Substitutions in a nanobody against a Strongyloididae SAM domain-containing protein

The target, a SAM domain-containing protein from Strongyloididae (possibly one domain of it): MSRPYKINFHRPMCFWNANEVEAWLKIKKPKLALRYSGIFINNYVTGRVLVDLTEADLAEIGVNNHEERQELLVEIKKGRLTSDLDEMMKLKDI

The starting nanobody, numbered sequentially along the chain: DVQLQESGGGLVQAGGSLRLSCAASGSDSFFFKMGWWRQAPGKEREFVARIIGGPNTSLADSVKGRFTISIDSAENTLALQMNRLKPEDTAVYYCFARDGVEYWGQGTQVTVSS

The two are predicted to dock like this:
């Protein structure tokens, strides 16, 4: 059995495929991943989709608990900020 | 480059049906969020229907029970089936898609005569 995905934190979140999104969720919020990674996969939540998710979107695909939606949104925002900072640092080093 | 093209609009009598279609060029897949908005003369654009994540649909209250939104996988098109049309459904209907960037069609006229 292959090892879990290696997340490339130098690659912007918006370019992740659905498996990379799942791997990220399993690392950042393992309990939420147990509940919702199947929903994310079945609804084609790639990185491009992930960075633009709203609370309404999460409710519509089946994340029915308000606090869990907020928890996910916080993690998405943190991951997006990290990706943005990494890209800015790459441009500065060039 | 993604372009959306609506088709299926026209003139229909009240109580009739129309089926709108929206095709995306420049992409081989449908977007995470796709749907329909409409704009009647002198009014603001209003939400009609949306599909999100493939299977999840939402419709405006004014069209629930009469309109159905779906993806035609054989044609890779977004469809809006409109039944029991009323004169107040008269509007230009716009297809939209969103996947980080919003894309809008040019619109197709639907006119429902009494």
């Amino acid at each position: 059995m292959s090892r879990p995905y290696k997340i490339n934190f130098h690659r912007p979140m918006c370019f992740w495929n659905a498996n990379e999104v799942e791997a990220w969720l399993k690392i950042k919020k393992p309990k939420l991943a147990l509940r919702y990674s199947g929903i994310f996969i079945n609804n084609y939540v790639t990185g491009r989709v992930l960075v633009d998710l709203t609370e309404a979107d999460l409710a519509e695909i089946g994340v029915n608990n308000h606090e869990e939606r907020q928890e996910l949104l916080v993690e998405i925002k943190k991951g997006r900020l990290t990706s943005d900072l990494d890209e800015m640092m790459k441009l500065k080093d060039i | 480059d993604v372009q959306l093209q609506e088709s299926g609009g026209g003139l229909v009598q009240a109580g009739g049906s129309l089926r709108l279609s929206c095709a995306a060029s420049g992409s081989d897949s449908f977007f995470f969020k796709m749907g329909w908005w409409r704009q009647a003369p002198g009014k603001e654009r209003e939400f009609v229907a949306r599909i999100i994540g493939g299977p999840n649909t939402s419709l405006a209250d004014s069209v629930k029970g009469r309109f159905t939104i779906s993806i035609d996988s054989a044609e890779n098109t977004l469809a809006l089936q409109m039944n029991r049309l009323k004169p107040e459904d008269t509007a230009v209907y716009y297809c939209f898609a969103r996947d980080g960037v919003e894309y809008w069609g040019q619109g197709t006229q639907v006119t429902v005569s009494s």

Every structure and binding outcome here was computed, and none was measured in an experiment.

1. Scoring of K33T+R50H+G53L placed its predicted binding below that of the starting design. In the binder, Lys33 (CDR1) had formed a salt bridge with target Asp57 and Arg50 (CDR2) with target Glu60, while Gly53 (CDR2) had grazed target residues 42 to 44. The candidate could not be placed reliably on the target. Losing positive charge opposite acidic residues was a plausible cause, though no substitution was isolated.

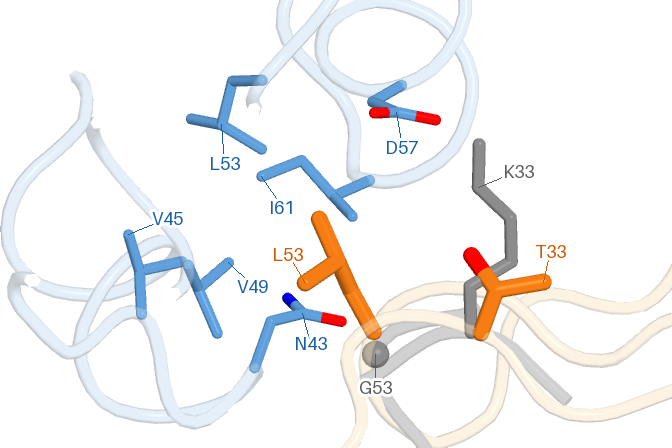
G53L and K33T overlaid on the earlier pose near target Asn43, Val45 and Asp57, with old side chains gray, new ones orange and target residues blue. These views use one predicted model apiece and draw its polar contacts as dashes; some don't hold up in repeat predictions, and the text doesn't count them.

2. With I52L applied, predicted binding went down. Binder Ile52, in CDR2, had rested against target Asp57 and Glu60, and the leucine version had no dependable binding mode. Moving the side chain's branch point may have disturbed the fit in this background.

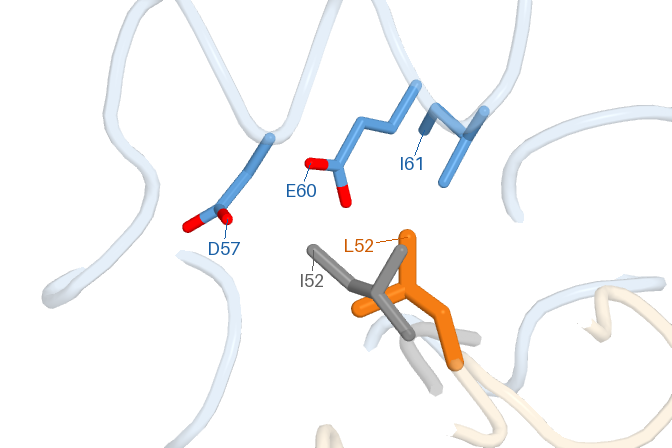
I52L beside target Asp57, Glu60 and Ile61.

3. The change was P55G, and the modelled hold on the target was neither tighter nor looser. Binder Pro55 (CDR2) had brushed target Asn43, and glycine made no lasting contact. Binder Asn56 traded its hydrogen bond to target Asn43 for one to the Glu60 backbone, binder Tyr103 gained one to target Arg48, and binder Ile52 left target Asp57. These shifts apparently cancelled, and the starting design stayed.

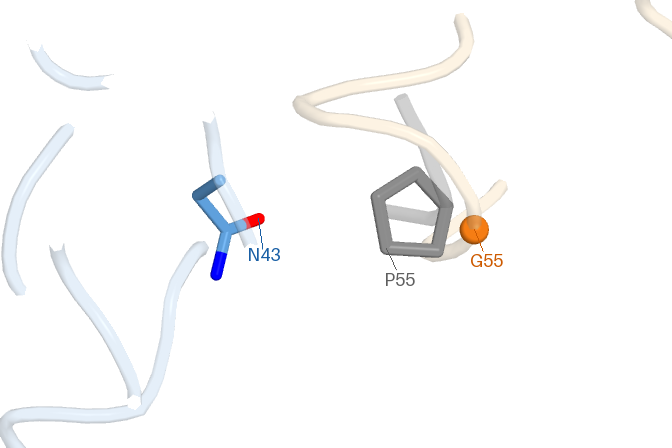
P55G next to target Asn43.

4. Against the starting design, N56R lost on predicted affinity. Binder Asn56 (CDR2) had hydrogen-bonded to target Asn43 and leaned on Glu60. Arginine might seem a natural partner for that glutamate, but no convincing complex emerged, perhaps because it was too long for the spot.

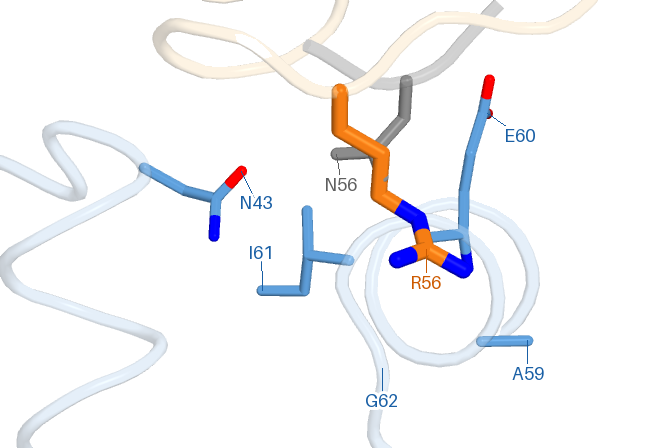
N56R near target Asn43, Glu60 and Ile61.

5. Introducing F32S left predicted affinity about the same, and it was not kept. Binder Phe32 (CDR1) had lain across target Val49, Leu53, Asp57 and Ile61, a largely hydrophobic patch. The binder shifted, and serine touched target Val49 and hydrogen-bonded to Asp52. New contacts may have compensated for the missing ring: binder Phe30, Pro55 and Arg98 met target Arg48, Tyr44 and the Asp52 backbone, respectively.

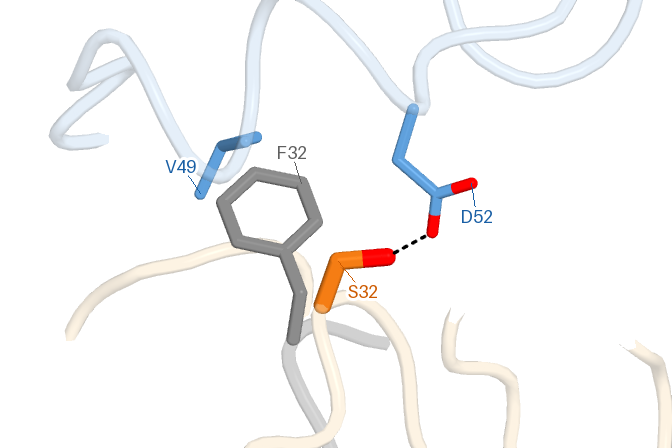
F32S by target Val49 and Asp52, with the old binder overlaid on the new pose.

6. Scoring put I52L+S58K+V101G above the starting design in predicted binding, making it the best design so far. Binder Leu52 packed against target Glu60 and Ile61, where isoleucine had met Asp57 and Glu60. Position 58 (CDR2) lost its faint touch on target Glu60, and position 101 (CDR3) had no stable contact before or after.

Elsewhere, binder Phe32 reached target Val45, Lys33 added a salt bridge to target Glu60, and Arg98 bonded to the target's Asp52 backbone, while Asn56 let go of target Asn43. Since I52L alone had fared worse, its companions presumably helped indirectly, through charge or loop shape.

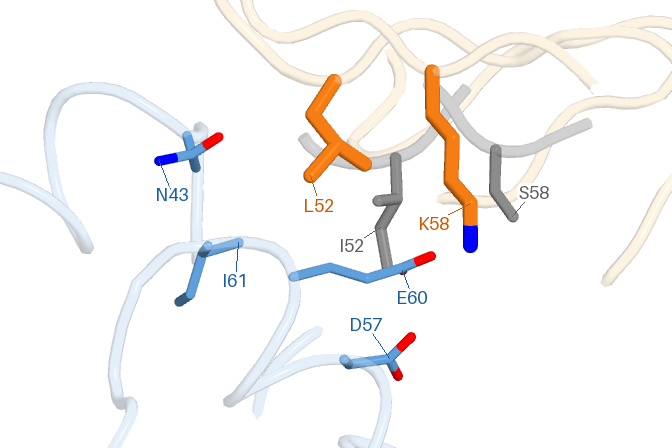
I52L and S58K with target Asn43, Asp57, Glu60 and Ile61.

7. When R98M was applied, computed binding dropped steeply. Binder Arg98 (CDR3) had formed a salt bridge with target Asp57 and a hydrogen bond to the Asp52 backbone. Methionine is long but can supply neither, which probably explained why the candidate found no reliable placement.

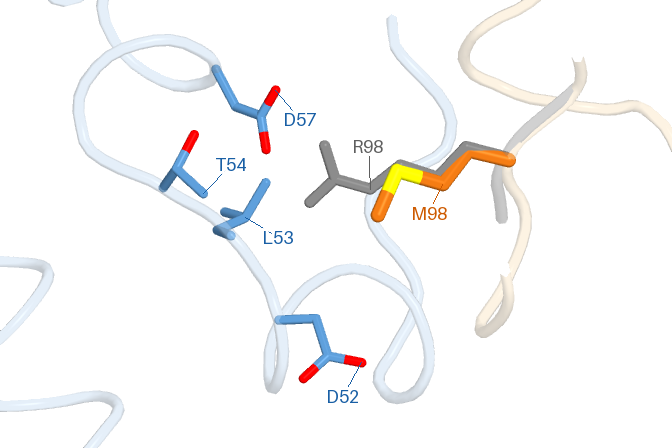
R98M overlaid on the earlier pose, near target Asp52 and Asp57.

8. The change was K58S+D99E+G101V, and the predicted hold was far looser, with no trustworthy complex. Binder Lys58 and Gly101 had made no stable contacts, and Asp99 (CDR3) had only skimmed target Arg48 and Val49, so contacts explained little. The candidate did restore the surroundings in which Leu52 had fared poorly, but the longer acid at 99 could also have contributed.

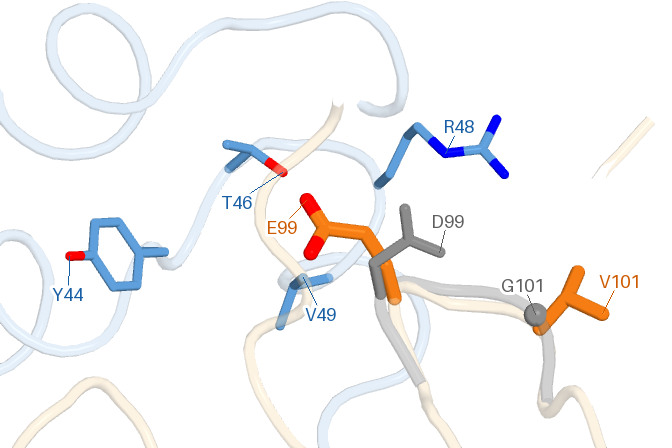
D99E and G101V overlaid on the earlier pose, near target Arg48 and Val49.

9. Against the best design so far, D99G lost on predicted affinity. Binder Asp99's light contact with target Arg48 and Val49 disappeared, and binder Phe32 came away from target Asn43 and Val45. The aspartate may have offered useful negative charge near the arginine, or steadied the loop.

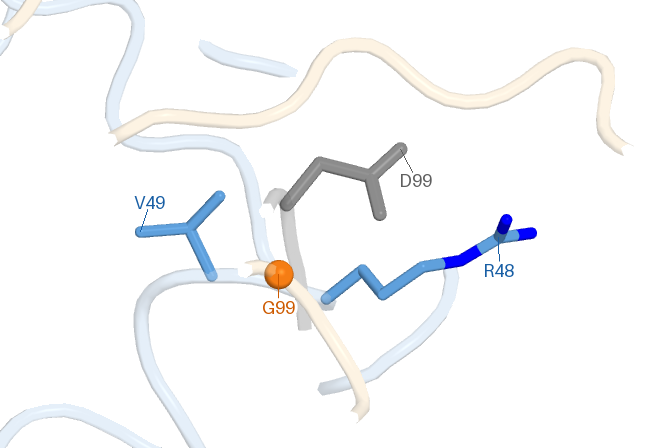
D99G beside target Arg48 and Val49.

10. Introducing R98H lowered predicted affinity sharply and left the binding mode unresolved. Histidine is shorter than arginine and mostly neutral, so it probably could not replace binder Arg98's links to target Asp57 and the Asp52 backbone. Like methionine, it pointed to a need for positive charge here.

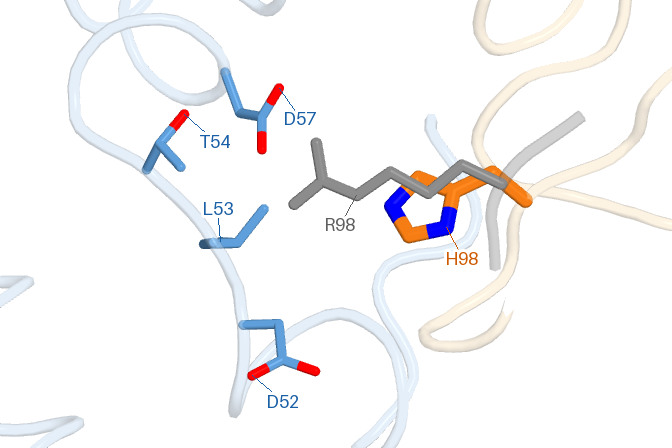
R98H near target Asp52, Leu53 and Asp57.

11. Scoring of R50K placed its predicted binding far below the best design so far. Binder Arg50 had paired with target Glu60, and lysine gave no credible complex despite keeping the charge. The site seemed to need arginine's reach or its flat guanidinium group, which can engage both oxygens of a carboxylate.

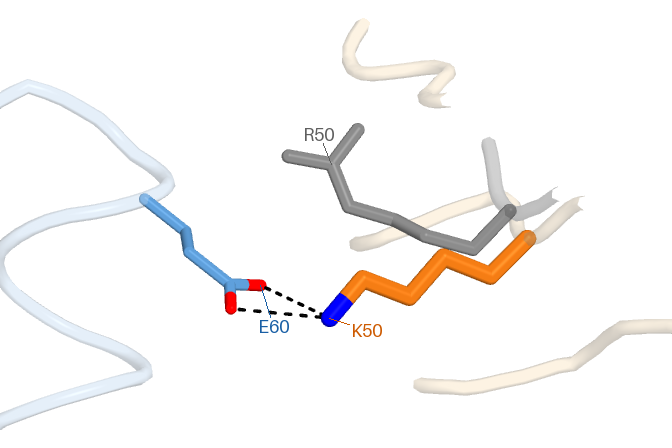
R50K opposite target Glu60.

12. With G100W applied, modelled binding fell a long way. Binder Gly100 (CDR3) had sat just within reach of target Arg48, Val49 and Asp52, and the tryptophan version could not be positioned with confidence. There may have been no room for the ring, or the loop may have needed glycine's backbone freedom.

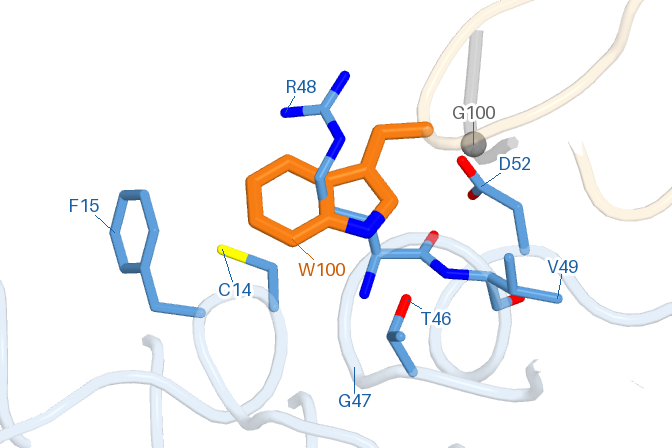
G100W overlaid on the earlier pose, near target Arg48, Val49 and Asp52.

13. The change was K33N+R50H+G53T, and the expected hold was much looser, without a settled binding mode. It removed the charges that had tied binder Lys33 to target Asp57 and Glu60, and binder Arg50 to the same glutamate. It also added bulk where binder Gly53 had skirted target Asn42, Asn43 and Tyr44. The result echoed the first candidate, again without separating the causes.

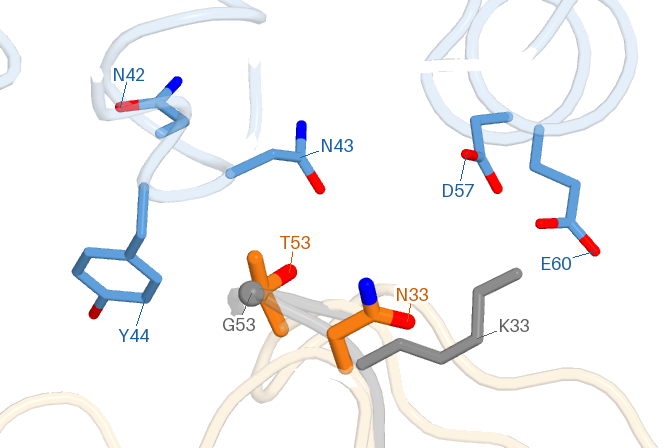
G53T and K33N overlaid on the earlier pose, with target Asn42, Asn43, Tyr44, Asp57 and Glu60.

14. Against the best design so far, F30P won on predicted affinity and was carried forward. Binder Pro30 (CDR1) packed against target Tyr44 as phenylalanine had, and binder Lys33 lost its salt bridge to target Asp57. The contacts did not explain the gain, though proline may have stiffened CDR1 in a suitable shape.

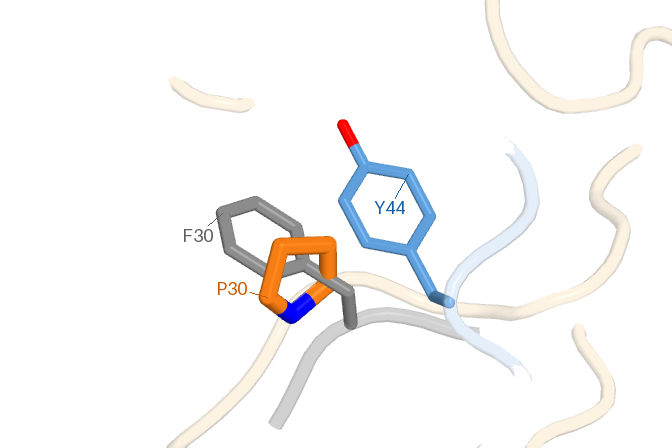
F30P against target Tyr44.

15. Introducing F31Y+L52T+R98L greatly lowered predicted affinity. Binder residue 31 (CDR1) only grazed target Tyr44 in either form. Thr52 hydrogen-bonded to target Glu60 but lacked leucine's contact with Ile61, and Leu98 had nothing to replace arginine's salt bridge to target Asp57.

Binder Lys33 regained target Asp57 and the binder's Asp99 backbone bonded to target Arg48, while Gly53 lost a backbone bond to target Asn43. Given the earlier single substitutions at 98, R98L was the likeliest cause.

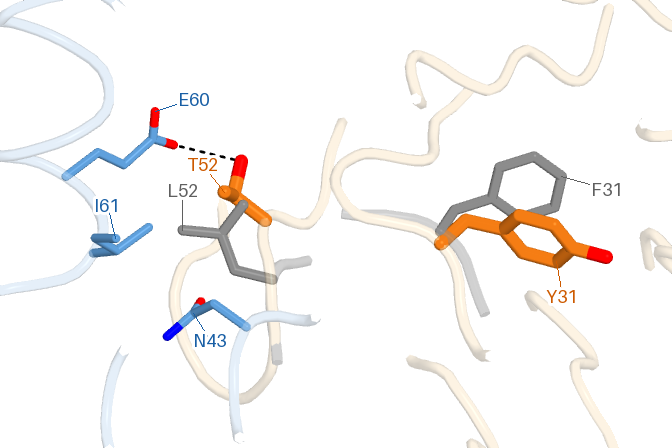
L52T and F31Y with target Asn43, Glu60 and Ile61.

16. Scoring of P55G on this background placed its predicted binding far above the best design so far, which it replaced. Neither residue at binder position 55 held a contact. However, the backbone of neighbouring Gly54 now hydrogen-bonded to target Asn43 and the Asn42 backbone, while Gly53 gave up its bond to target Asn43. Removing proline probably let CDR2 settle against the target. The same substitution had been neutral in the starting design, so its value depended on context.

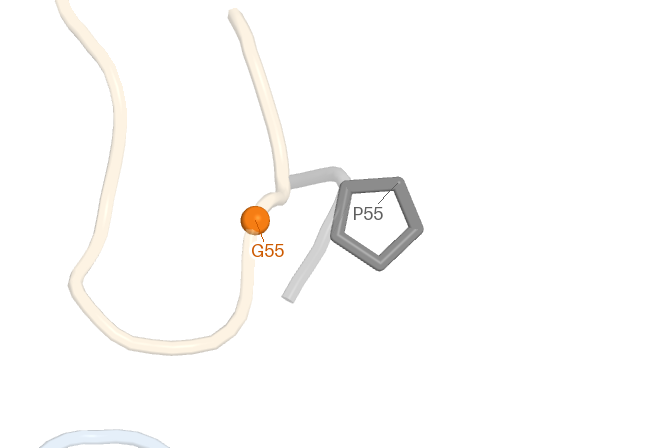
P55G, with no target residue close enough to be drawn.

17. When L52T was applied, predicted binding stayed flat, and leucine was retained. Binder Thr52 kept the packing against target Glu60 and Ile61 and added a hydrogen bond to Asn43. The binder's Gly53 backbone also bonded to target Asn43, and Asn56 to the target's Glu60 backbone, but Tyr103 lost its bond to target Arg48. This tolerance further suggested that L52T had not driven the drop in candidate 15.

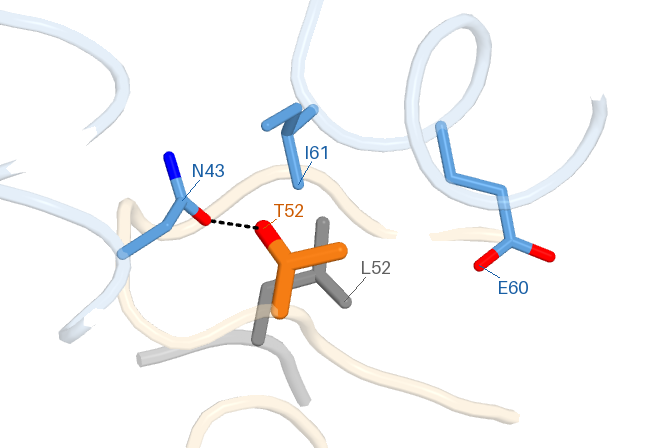
L52T among target Asn43, Glu60 and Ile61.

18. The change was P30T+L52I+G53L, and the computed hold was far looser. Binder Thr30 lost proline's contact with target Tyr44, which binder Leu53 now packed against. Ile52 kept target Glu60 and Ile61 and added Asn43, and binder Arg98 bonded to the target's Asp52 backbone.

Meanwhile, binder Phe32 left target Asn43 and Val45, and Gly54 lost its backbone bond to target Asn42. Bulk at 53 may have displaced the loop, although the three substitutions could not be separated.

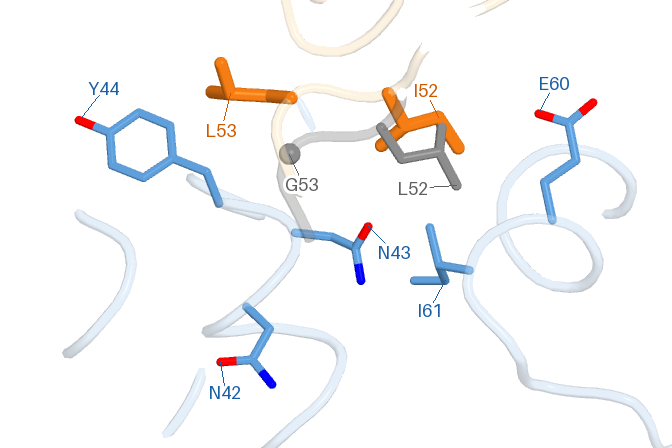
L52I and G53L with target Asn42, Asn43, Tyr44, Glu60 and Ile61.

19. Against the best design so far, G100A lost heavily on predicted affinity. Binder Gly100 had lightly touched target Arg48, Val49 and Asp52. Alanine pressed against that arginine, which lost its salt bridge with binder Asp99 and its hydrogen bond with binder Tyr103. As with tryptophan, crowding or restricted backbone freedom was the likely problem, and here a methyl group was enough.

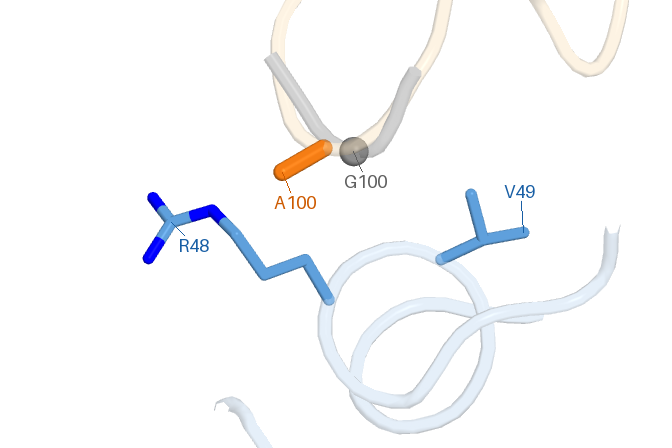
G100A beside target Arg48 and Val49.

Candidate 16 was the best overall. It carried F30P+I52L+P55G+S58K+V101G and was predicted to bind far better than the starting design, with a confidently modelled interface.

Its sequence: DVQLQESGGGLVQAGGSLRLSCAASGSDSPFFKMGWWRQAPGKEREFVARILGGGNTKLADSVKGRFTISIDSAENTLALQMNRLKPEDTAVYYCFARDGGEYWGQGTQVTVSS

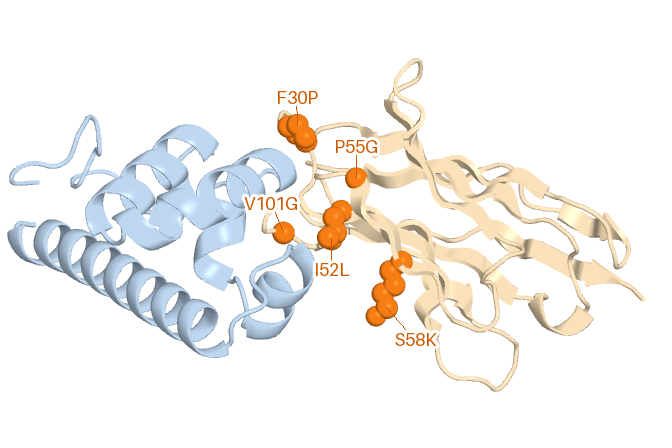
The final complex, with the target pale blue, the binder pale orange and side chains that differ from the start shown as orange spheres.

For this target, the predictions favored positive charge facing its acidic residues: binder Arg98 at target Asp57, and binder Arg50 and Lys33 at target Glu60. Arg50 could not be exchanged even for lysine, while Lys33 was only ever replaced alongside other substitutions. Target Arg48 was best met by binder Asp99 and Tyr103, with glycine kept at 100.

Binder Phe32 covered the target's Val45, Val49, Leu53 and Ile61 patch, though serine had tied in the starting design with a shifted pose. Binder Pro30 suited target Tyr44, and leucine or threonine at 52 suited target Glu60 and Ile61. Glycines at binder positions 53 to 55 appeared to let the backbone reach target Asn42 and Asn43, and Lys58 and Gly101 came with a gain despite making no stable contact.

The predictions argued against uncharged residues at binder position 98, replacing Arg50, arginine at 56, glycine at 99, a side chain at 100 and, less certainly, bulk at 53.